The target is ferrous iron transport protein A, a small bacterial protein involved in iron uptake. The site bound here combines helical surface with neighbouring strands and loops, and the binder is an antibody Fv.

Target sequence: MVSRMIGRGNMKRPNILWELKEKSQAIIEDLGEKIPAKFQLRLGELGLLKSQPITCLKKTPFNGPILYQVGDGVISLAREVAENIYITRKKNG

Starting Fv: VH: EVKLVESEGGLVQPGSSMKFSCTASGFTFSKYMMAWVRQVPGKGLEWVANILIDESNTDYLDSLKSRFIISRDNAKNILYLQMSSLKSEDTATYYCARDFELFVLRYWGQGTTLTVSS VL: DIVMTQSQKFMSTSVGDRVSVTCKASQNVFSGLAWYQQKPGQSPKALIYSASIRFSGVPDRFTGSGSGTDFTLTINNVQSEDLAYFCQQIWGEQPTFGGGTKLEIK

Backbone model:
Amino acid sequence: MVSRMIGRGNMKRPNILWELKEKSQAIIEDLGEKIPAKFQLRLGELGLLKSQPITCLKKTPFNGPILYQVGDGVISLAREVAENIYITRKKNG
Amino acid sequence: EVKLVESEGGLVQPGSSMKFSCTASGFTFSKYMMAWVRQVPGKGLEWVANILIDESNTDYLDSLKSRFIISRDNAKNILYLQMSSLKSEDTATYYCARDFELFVLRYWGQGTTLTVSS
Amino acid sequence: DIVMTQSQKFMSTSVGDRVSVTCKASQNVFSGLAWYQQKPGQSPKALIYSASIRFSGVPDRFTGSGSGTDFTLTINNVQSEDLAYFCQQIWGEQPTFGGGTKLEIK
Repeated sequence: MVSRMIGRGNMKRPNILWELKEKSQAIIEDLGEKIPAKFQLRLGELGLLKSQPITCLKKTPFNGPILYQVGDGVISLAREVAENIYITRKKNG
Repeated sequence: EVKLVESEGGLVQPGSSMKFSCTASGFTFSKYMMAWVRQVPGKGLEWVANILIDESNTDYLDSLKSRFIISRDNAKNILYLQMSSLKSEDTATYYCARDFELFVLRYWGQGTTLTVSS
Repeated sequence: DIVMTQSQKFMSTSVGDRVSVTCKASQNVFSGLAWYQQKPGQSPKALIYSASIRFSGVPDRFTGSGSGTDFTLTINNVQSEDLAYFCQQIWGEQPTFGGGTKLEIK
């Protein structure tokens, strides 16, 4: 689905973490520039780094925060964060 | 159990320096962001400073940046707050706290009181 | 700098009542809001993060709601203690707290 094209020409739309289905796993590609630098640093410390696996554990009602497994930890991410985290899906998964 | 214990507070004169320490136990200290938050008597809470697991990665309330230094000793499980050029408005109870994940403080020490008075 | 406003400094209530504590942010903080409880002479206790998710061990009589700039902590079955409640946003350059709301039990 084409979501939008804003000031970047005809770039391909990346898969975003917010749309990862429950119980599915993906690989983190990048943290979007809309995420403040302090958050990018802290997210990196929590394991949200390029090439790291991430699993969607549980979505909360009414587009509430989603729980993700990263490494040995579980982290809660609001839509505004998770929609700016770019992923690739695991091929054989 | 997670436990955070601040060093003893005190009464000091304006212009003095003081250093608080906070001893941590019950968790892997070096894996967590730590913070100092203060509470002025009769007022709300104020975020003083935080330090990431990368010890060089610090942030401060803008008005305190030139006078306060947060640091940590990951080998000893101790968080520090060095305060200099103290003013009467620095009078507060200071809490050591551990981040839950994204700047929300799940565990707090009992607090330690600094009084700056002439 | 994001200012968090709790317009009611004091609220009178009775044991068993339902009360709503409000918090307004000067800018959009999305769902990046936490609620803390503080008993007299004690340190704050975290109740809710991400606007609506309770920390483990927090009773379900505490319910957080809202997003953007307007947030509410709903407390059902108010207990018999004088307690203060603070909101905190996470999105600004530095986290900031509301001024607090103290329940006065009559």

The site includes target K38, F39, L41, R42, L43, E45, E80 and V81 in helices, P65, I75 and S76 in strands, and P36 and A78 in loops. Antibody residues are marked HC (heavy chain) or LC (light chain), and unmarked residues belong to the target. Numbering is sequential along each chain, not by an antibody scheme. All structures and binding effects here are model predictions, and experiments might show something different.

## Design 1: HC E101W

The starting Fv is the first lead. Its HC E101, in CDR-H3, rests against I75 and S76, hydrogen-bonds to the S76 backbone and makes a backbone hydrogen bond to R42. With HC E101W, computed binding goes down. Tryptophan keeps the packing but loses the hydrogen bonds, suggesting that bulk cannot substitute for polar contacts here.

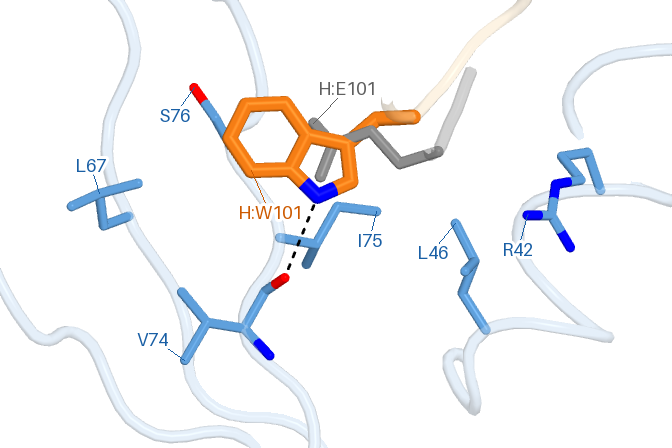
HC E101W near R42, I75 and S76, with the old side chain gray, the new one orange and target residues blue. Here and below, any dashes link polar atoms that lie close in one sampled model; the discussion ignores those that don't recur across predictions.

## Design 2: LC G92D

LC G92D replaces a CDR-L3 glycine whose backbone hydrogen-bonds to K38. Predicted affinity is about the same, so the lead stays. The bond survives, and the added negative charge finds no new partner.

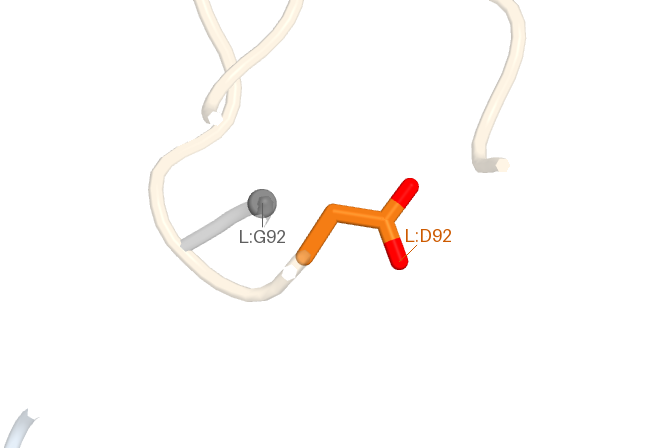
LC G92D, with no target residue close enough to be drawn.

## Design 3: HC E101W and LC Q94W

HC E101W again removes the glutamate that contacts R42, I75 and S76, while LC Q94W replaces a CDR-L3 glutamine that grazes K38. The pair is far less likely to bind, by the model. No reliable pose emerges, so contacts cannot explain why the drop exceeds that of design 1.

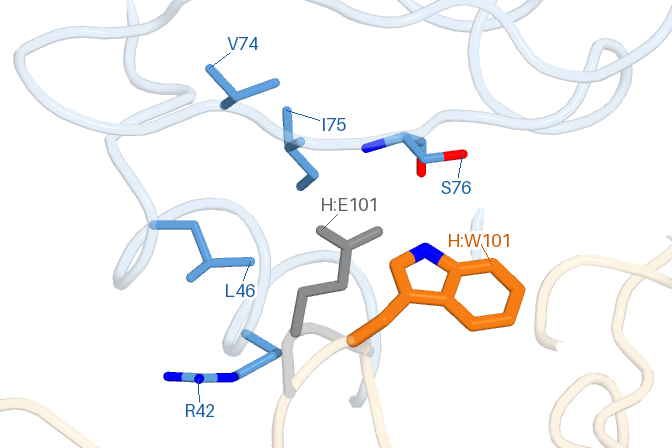
HC E101W laid onto the lead's pose, beside R42, I75 and S76.

## Design 4: HC L102G and LC E93D

HC L102G removes a CDR-H3 side chain nestled against F39, R42 and L43, and LC E93D shortens a CDR-L3 residue in marginal contact with K38. Computed binding falls sharply, and the model cannot place the antibody with confidence. Glycine plausibly removes hydrophobic packing and loosens the loop, but neither replacement is tested alone.

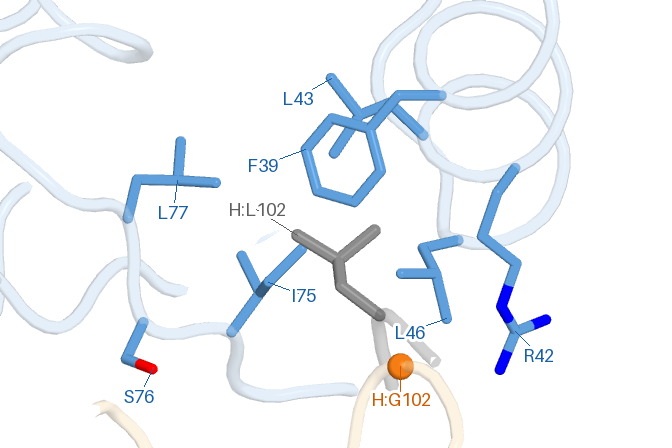
HC L102G among target residues including F39, R42 and L43.

## Design 5: HC L52V

HC L52, in CDR-H2, lies against L41 and E45. With HC L52V, predicted affinity is far lower, and the bound arrangement becomes uncertain. Valine is shorter and branches closer to the backbone, so it may fail to reach the helix. Even an exchange between similar hydrophobic residues can be costly.

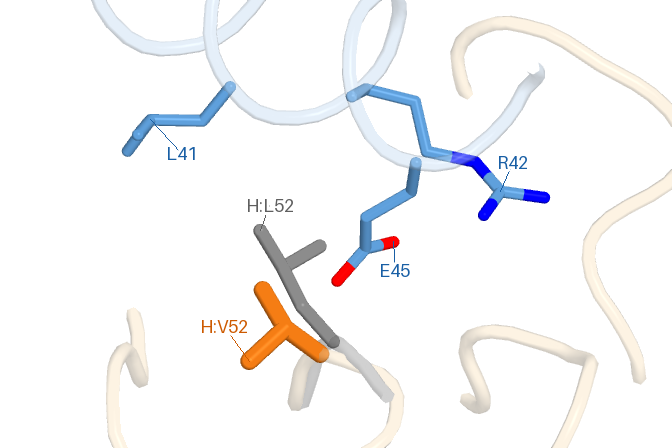
HC L52V laid onto the lead's pose, with L41, R42 and E45.

## Design 6: LC Q94E

LC Q94E makes an acid of the glutamine that skims K38. Computed binding is essentially unchanged, and the replacement is not kept. Glutamate also only skims the lysine, probably too loosely for their opposite charges to matter.

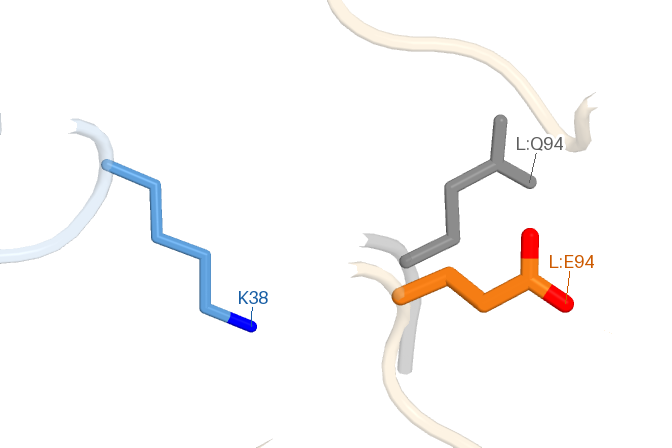
LC Q94E beside K38.

## Design 7: HC K31E

HC K31E reverses the charge of a CDR-H1 residue that brushes R42. The design is about as likely to bind, by the model, and the lead stands. Contact remains faint, with no salt bridge to the arginine.

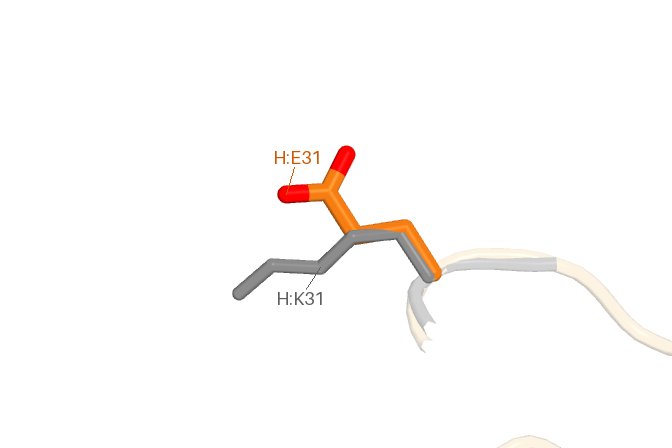
HC K31E, with no target residue within drawing distance.

## Design 8: LC S52E and LC Q94P

LC S52E changes a CDR-L2 serine with no lasting target contact, and LC Q94P changes the glutamine at the edge of K38. Predicted affinity holds level, so neither is adopted. LC E52 hydrogen-bonds to T60, the proline makes no stable contact, and LC E93 now leans on K38. New contacts do not necessarily bring a net gain.

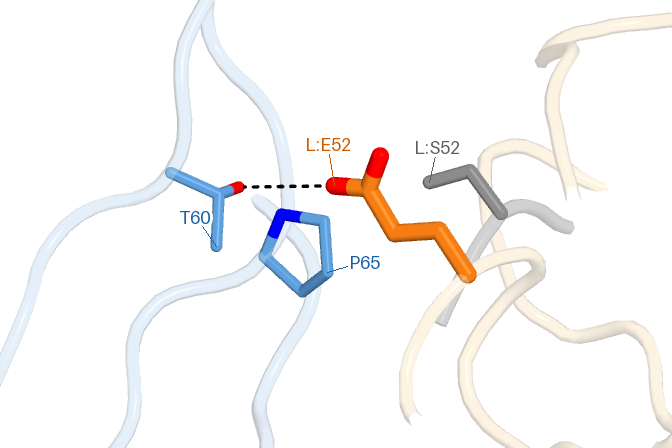
LC S52E with T60 and P65.

## Design 9: HC E101Q and LC Q94W

HC E101Q puts an amide in place of the acid that contacts R42, I75 and S76, and LC Q94W enlarges the residue grazing K38. Computed binding goes up, and this becomes the current lead.

HC Q101 keeps the I75 packing and the bond to the S76 backbone, though not the bond to R42, while LC W94 hardly meets K38. These contacts do not explain the gain. A neutral amide may be cheaper to bury than a charge, but this design cannot separate the replacements.

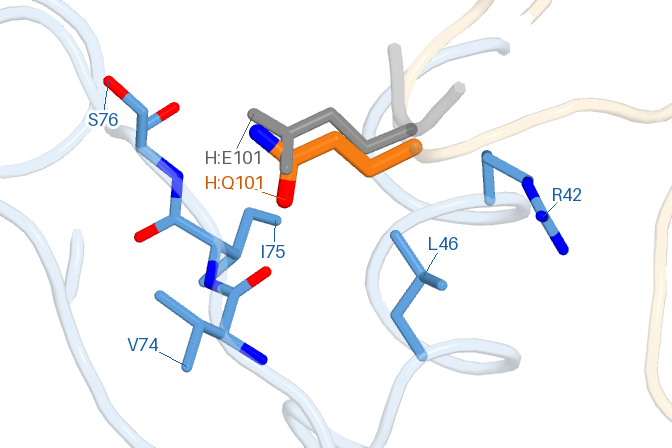
HC E101Q near R42, I75 and S76.

## Design 10: HC D54G and HC Q101F

HC D54G alters a CDR-H2 residue whose backbone bonds to E45, and HC Q101F replaces the glutamine contacting I75 and S76. Predicted affinity is much lower, with no dependable pose. Phenylalanine lacks a polar group to offer S76, and glycine may make CDR-H2 too flexible. Either could contribute.

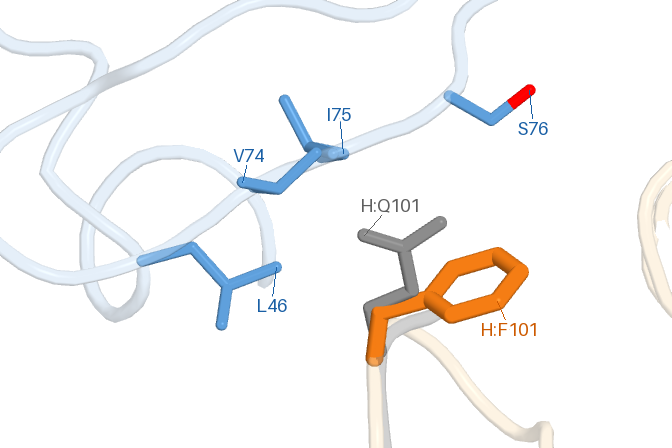
HC Q101F laid onto the lead's pose, near L46, V74, I75 and S76.

## Design 11: LC G32S and LC I90Y

LC G32S adds a side chain at a CDR-L1 position with no consistent target contact. LC I90Y replaces a CDR-L3 isoleucine that sits against F39 and bonds to K38 through its backbone. The result is more likely to bind, by the model, and both replacements join the current lead.

LC S32 hydrogen-bonds to E80 through backbone and side chain, while LC Y90 only brushes K38 and F39. HC L102 gains packing against F39, and LC W91 loses it against V81. Anchoring E80 is a plausible cause, although neither replacement is isolated.

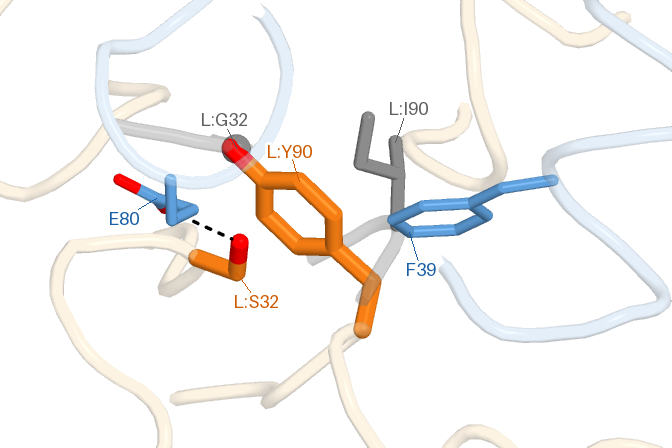
LC I90Y and LC G32S with F39 and E80.

## Design 12: LC W94Q

LC W94Q restores the original glutamine where tryptophan lightly touches K38. Predicted affinity is higher, making this the current lead. The glutamine has no persistent target contact, but HC Q101 gains a backbone bond to R42 and LC S32 loses its backbone bond to E80. The benefit seems indirect. It also hints that HC E101Q drives the gain in design 9, though the surrounding sequence now differs.

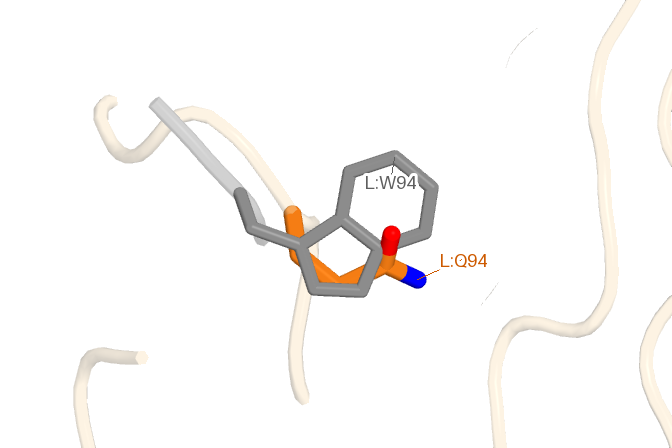
LC W94Q, with no target residue near enough to show.

## Design 13: LC S32Q and LC Y90Q

In the current lead, LC S32 only grazes F39 and E80, while LC Y90 rests on F39 and makes a backbone bond to K38. With LC S32Q and LC Y90Q, computed binding drops steeply.

LC Q32 lies against F39, which LC Q90 scarcely reaches. Backbone bonds vanish from HC K31 and HC Q101 to R42, and from LC S31 to E80. New contacts from HC F103 to R42 and LC E93 to K38 apparently cannot offset a disturbance that spans both chains.

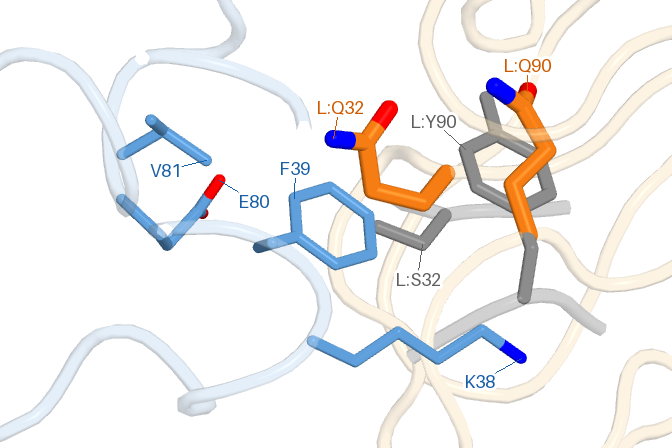
LC S32Q and LC Y90Q with K38, F39, E80 and V81.

## Design 14: LC G92Q

LC G92Q gives a long polar side chain to the glycine whose backbone bonds to K38. The design is less likely to bind, by the model. LC Q92 and LC Y90 both lack that bond, although LC E93 gains it, and HC L102 loses its packing against F39. The loop may shift around the lysine. Since aspartate is tolerated in design 2, glycine itself does not seem essential.

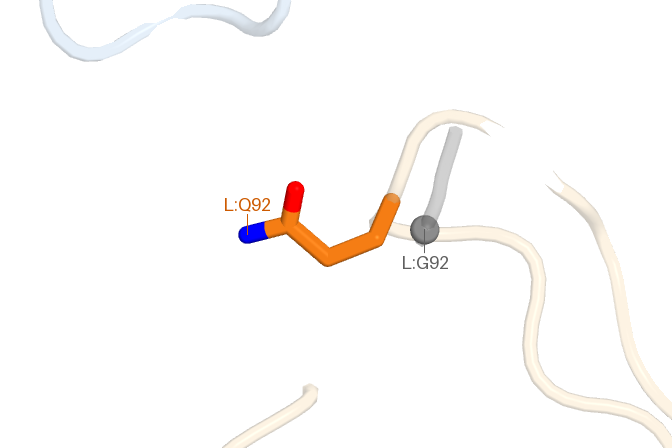
LC G92Q, with no target residue close enough to appear.

## Design 15: HC I53V and LC G92E

HC I53V trims a CDR-H2 residue that meets E45 through packing and a backbone bond, and LC G92E replaces the glycine bonded to K38. Predicted affinity shows little change, and the current lead stays. Valine preserves the E45 contacts, while the K38 bond passes to LC E93. Acids at LC position 92 may fare better than glutamine because they complement the lysine's charge, though no salt bridge appears and the paired replacement clouds the comparison.

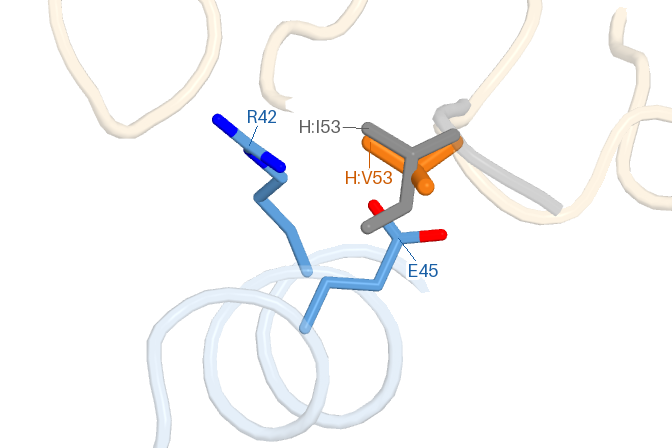
HC I53V beside R42 and E45.

## Design 16: LC F30K and LC W91I

LC F30K replaces a CDR-L1 ring lying against E80, and LC W91I replaces a CDR-L3 ring covering P36, F39 and E80. Computed binding goes far down. Lysine still contacts E80, but isoleucine merely brushes F39.

Hydrogen bonds are lost from HC K31 to R42, LC S31 to E80 and LC Y90 to K38, while HC D59 gains a salt bridge with K38 and LC S50 meets P65. Losing the broad tryptophan surface is a likely cause, but the lysine may share the blame.

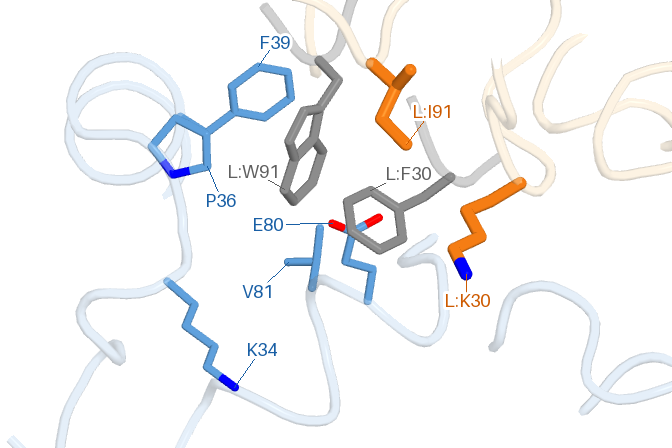
LC W91I and LC F30K near P36, F39 and E80.

## Design 17: HC M33N and HC F103Q

HC M33N changes a CDR-H1 methionine lying along R42, and HC F103Q changes a CDR-H3 ring pressed against K38 and F39. This design is much less likely to bind, by the model, and yields no trustworthy pose. Lysine and arginine have long hydrocarbon stems, which the original nonpolar residues probably cover better than amides do. The individual effects remain unknown.

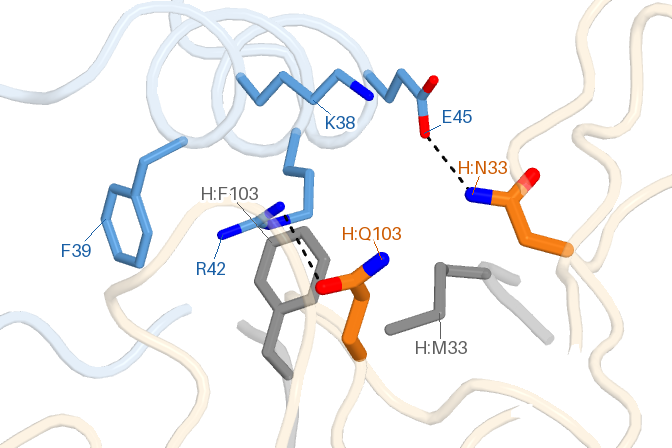
HC F103Q and HC M33N with K38, F39, R42 and E45.

## Design 18: LC S31Y

LC S31, in CDR-L1, hydrogen-bonds to E80 through both backbone and hydroxyl. With LC S31Y, predicted affinity is lower. Tyrosine settles against A78 instead, LC S50 meets P65, and HC K31 loses its bond to R42. Serine's short reach probably places a hydroxyl where E80 can accept a bond.

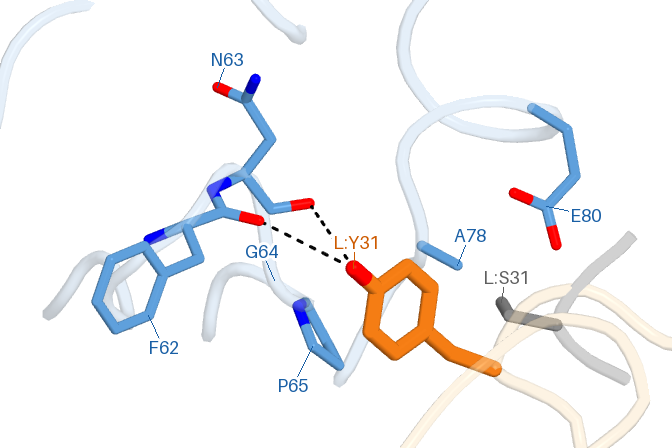
LC S31Y near target residues including P65, A78 and E80.

## The final design

Design 12 is the best overall, carrying HC E101Q, LC G32S and LC I90Y. Its predicted affinity is far higher than that of the starting Fv, and its interface is modelled with confidence.

Final Fv: VH: EVKLVESEGGLVQPGSSMKFSCTASGFTFSKYMMAWVRQVPGKGLEWVANILIDESNTDYLDSLKSRFIISRDNAKNILYLQMSSLKSEDTATYYCARDFQLFVLRYWGQGTTLTVSS VL: DIVMTQSQKFMSTSVGDRVSVTCKASQNVFSSLAWYQQKPGQSPKALIYSASIRFSGVPDRFTGSGSGTDFTLTINNVQSEDLAYFCQQYWGEQPTFGGGTKLEIK

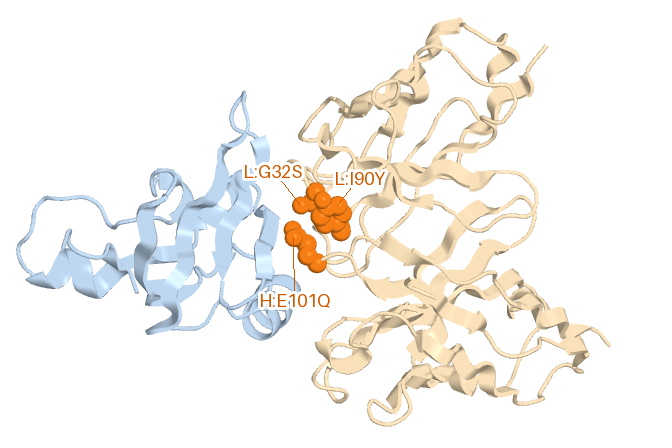
The whole final complex, with the target pale blue, the binder pale orange and side chains that differ from the start as orange spheres.

## What this target wants

The predictions favor substantial nonpolar side chains along the helix from K38 to E45. HC L102, HC F103, LC Y90 and LC W91 surround F39, HC M33 covers R42, and HC L52 reaches L41 and E45. Of these, only HC L52 is tested alone.

Around that core, they favor well-placed polar groups: glutamine at HC position 101 for the S76 backbone, and a small hydroxyl residue at LC position 31 for E80, with serine beside it. The modelled interface also holds an untested salt bridge from HC D99 to R42, and backbone bonds from CDR-H2 to E45 and CDR-L3 to K38.

The predictions argue against aromatic rings at HC position 101 or LC position 31, tryptophan at LC position 94, glutamine at LC position 92, and smaller or more polar residues in the core. Adding acids at the margins of K38 and R42 brings no clear computed gain.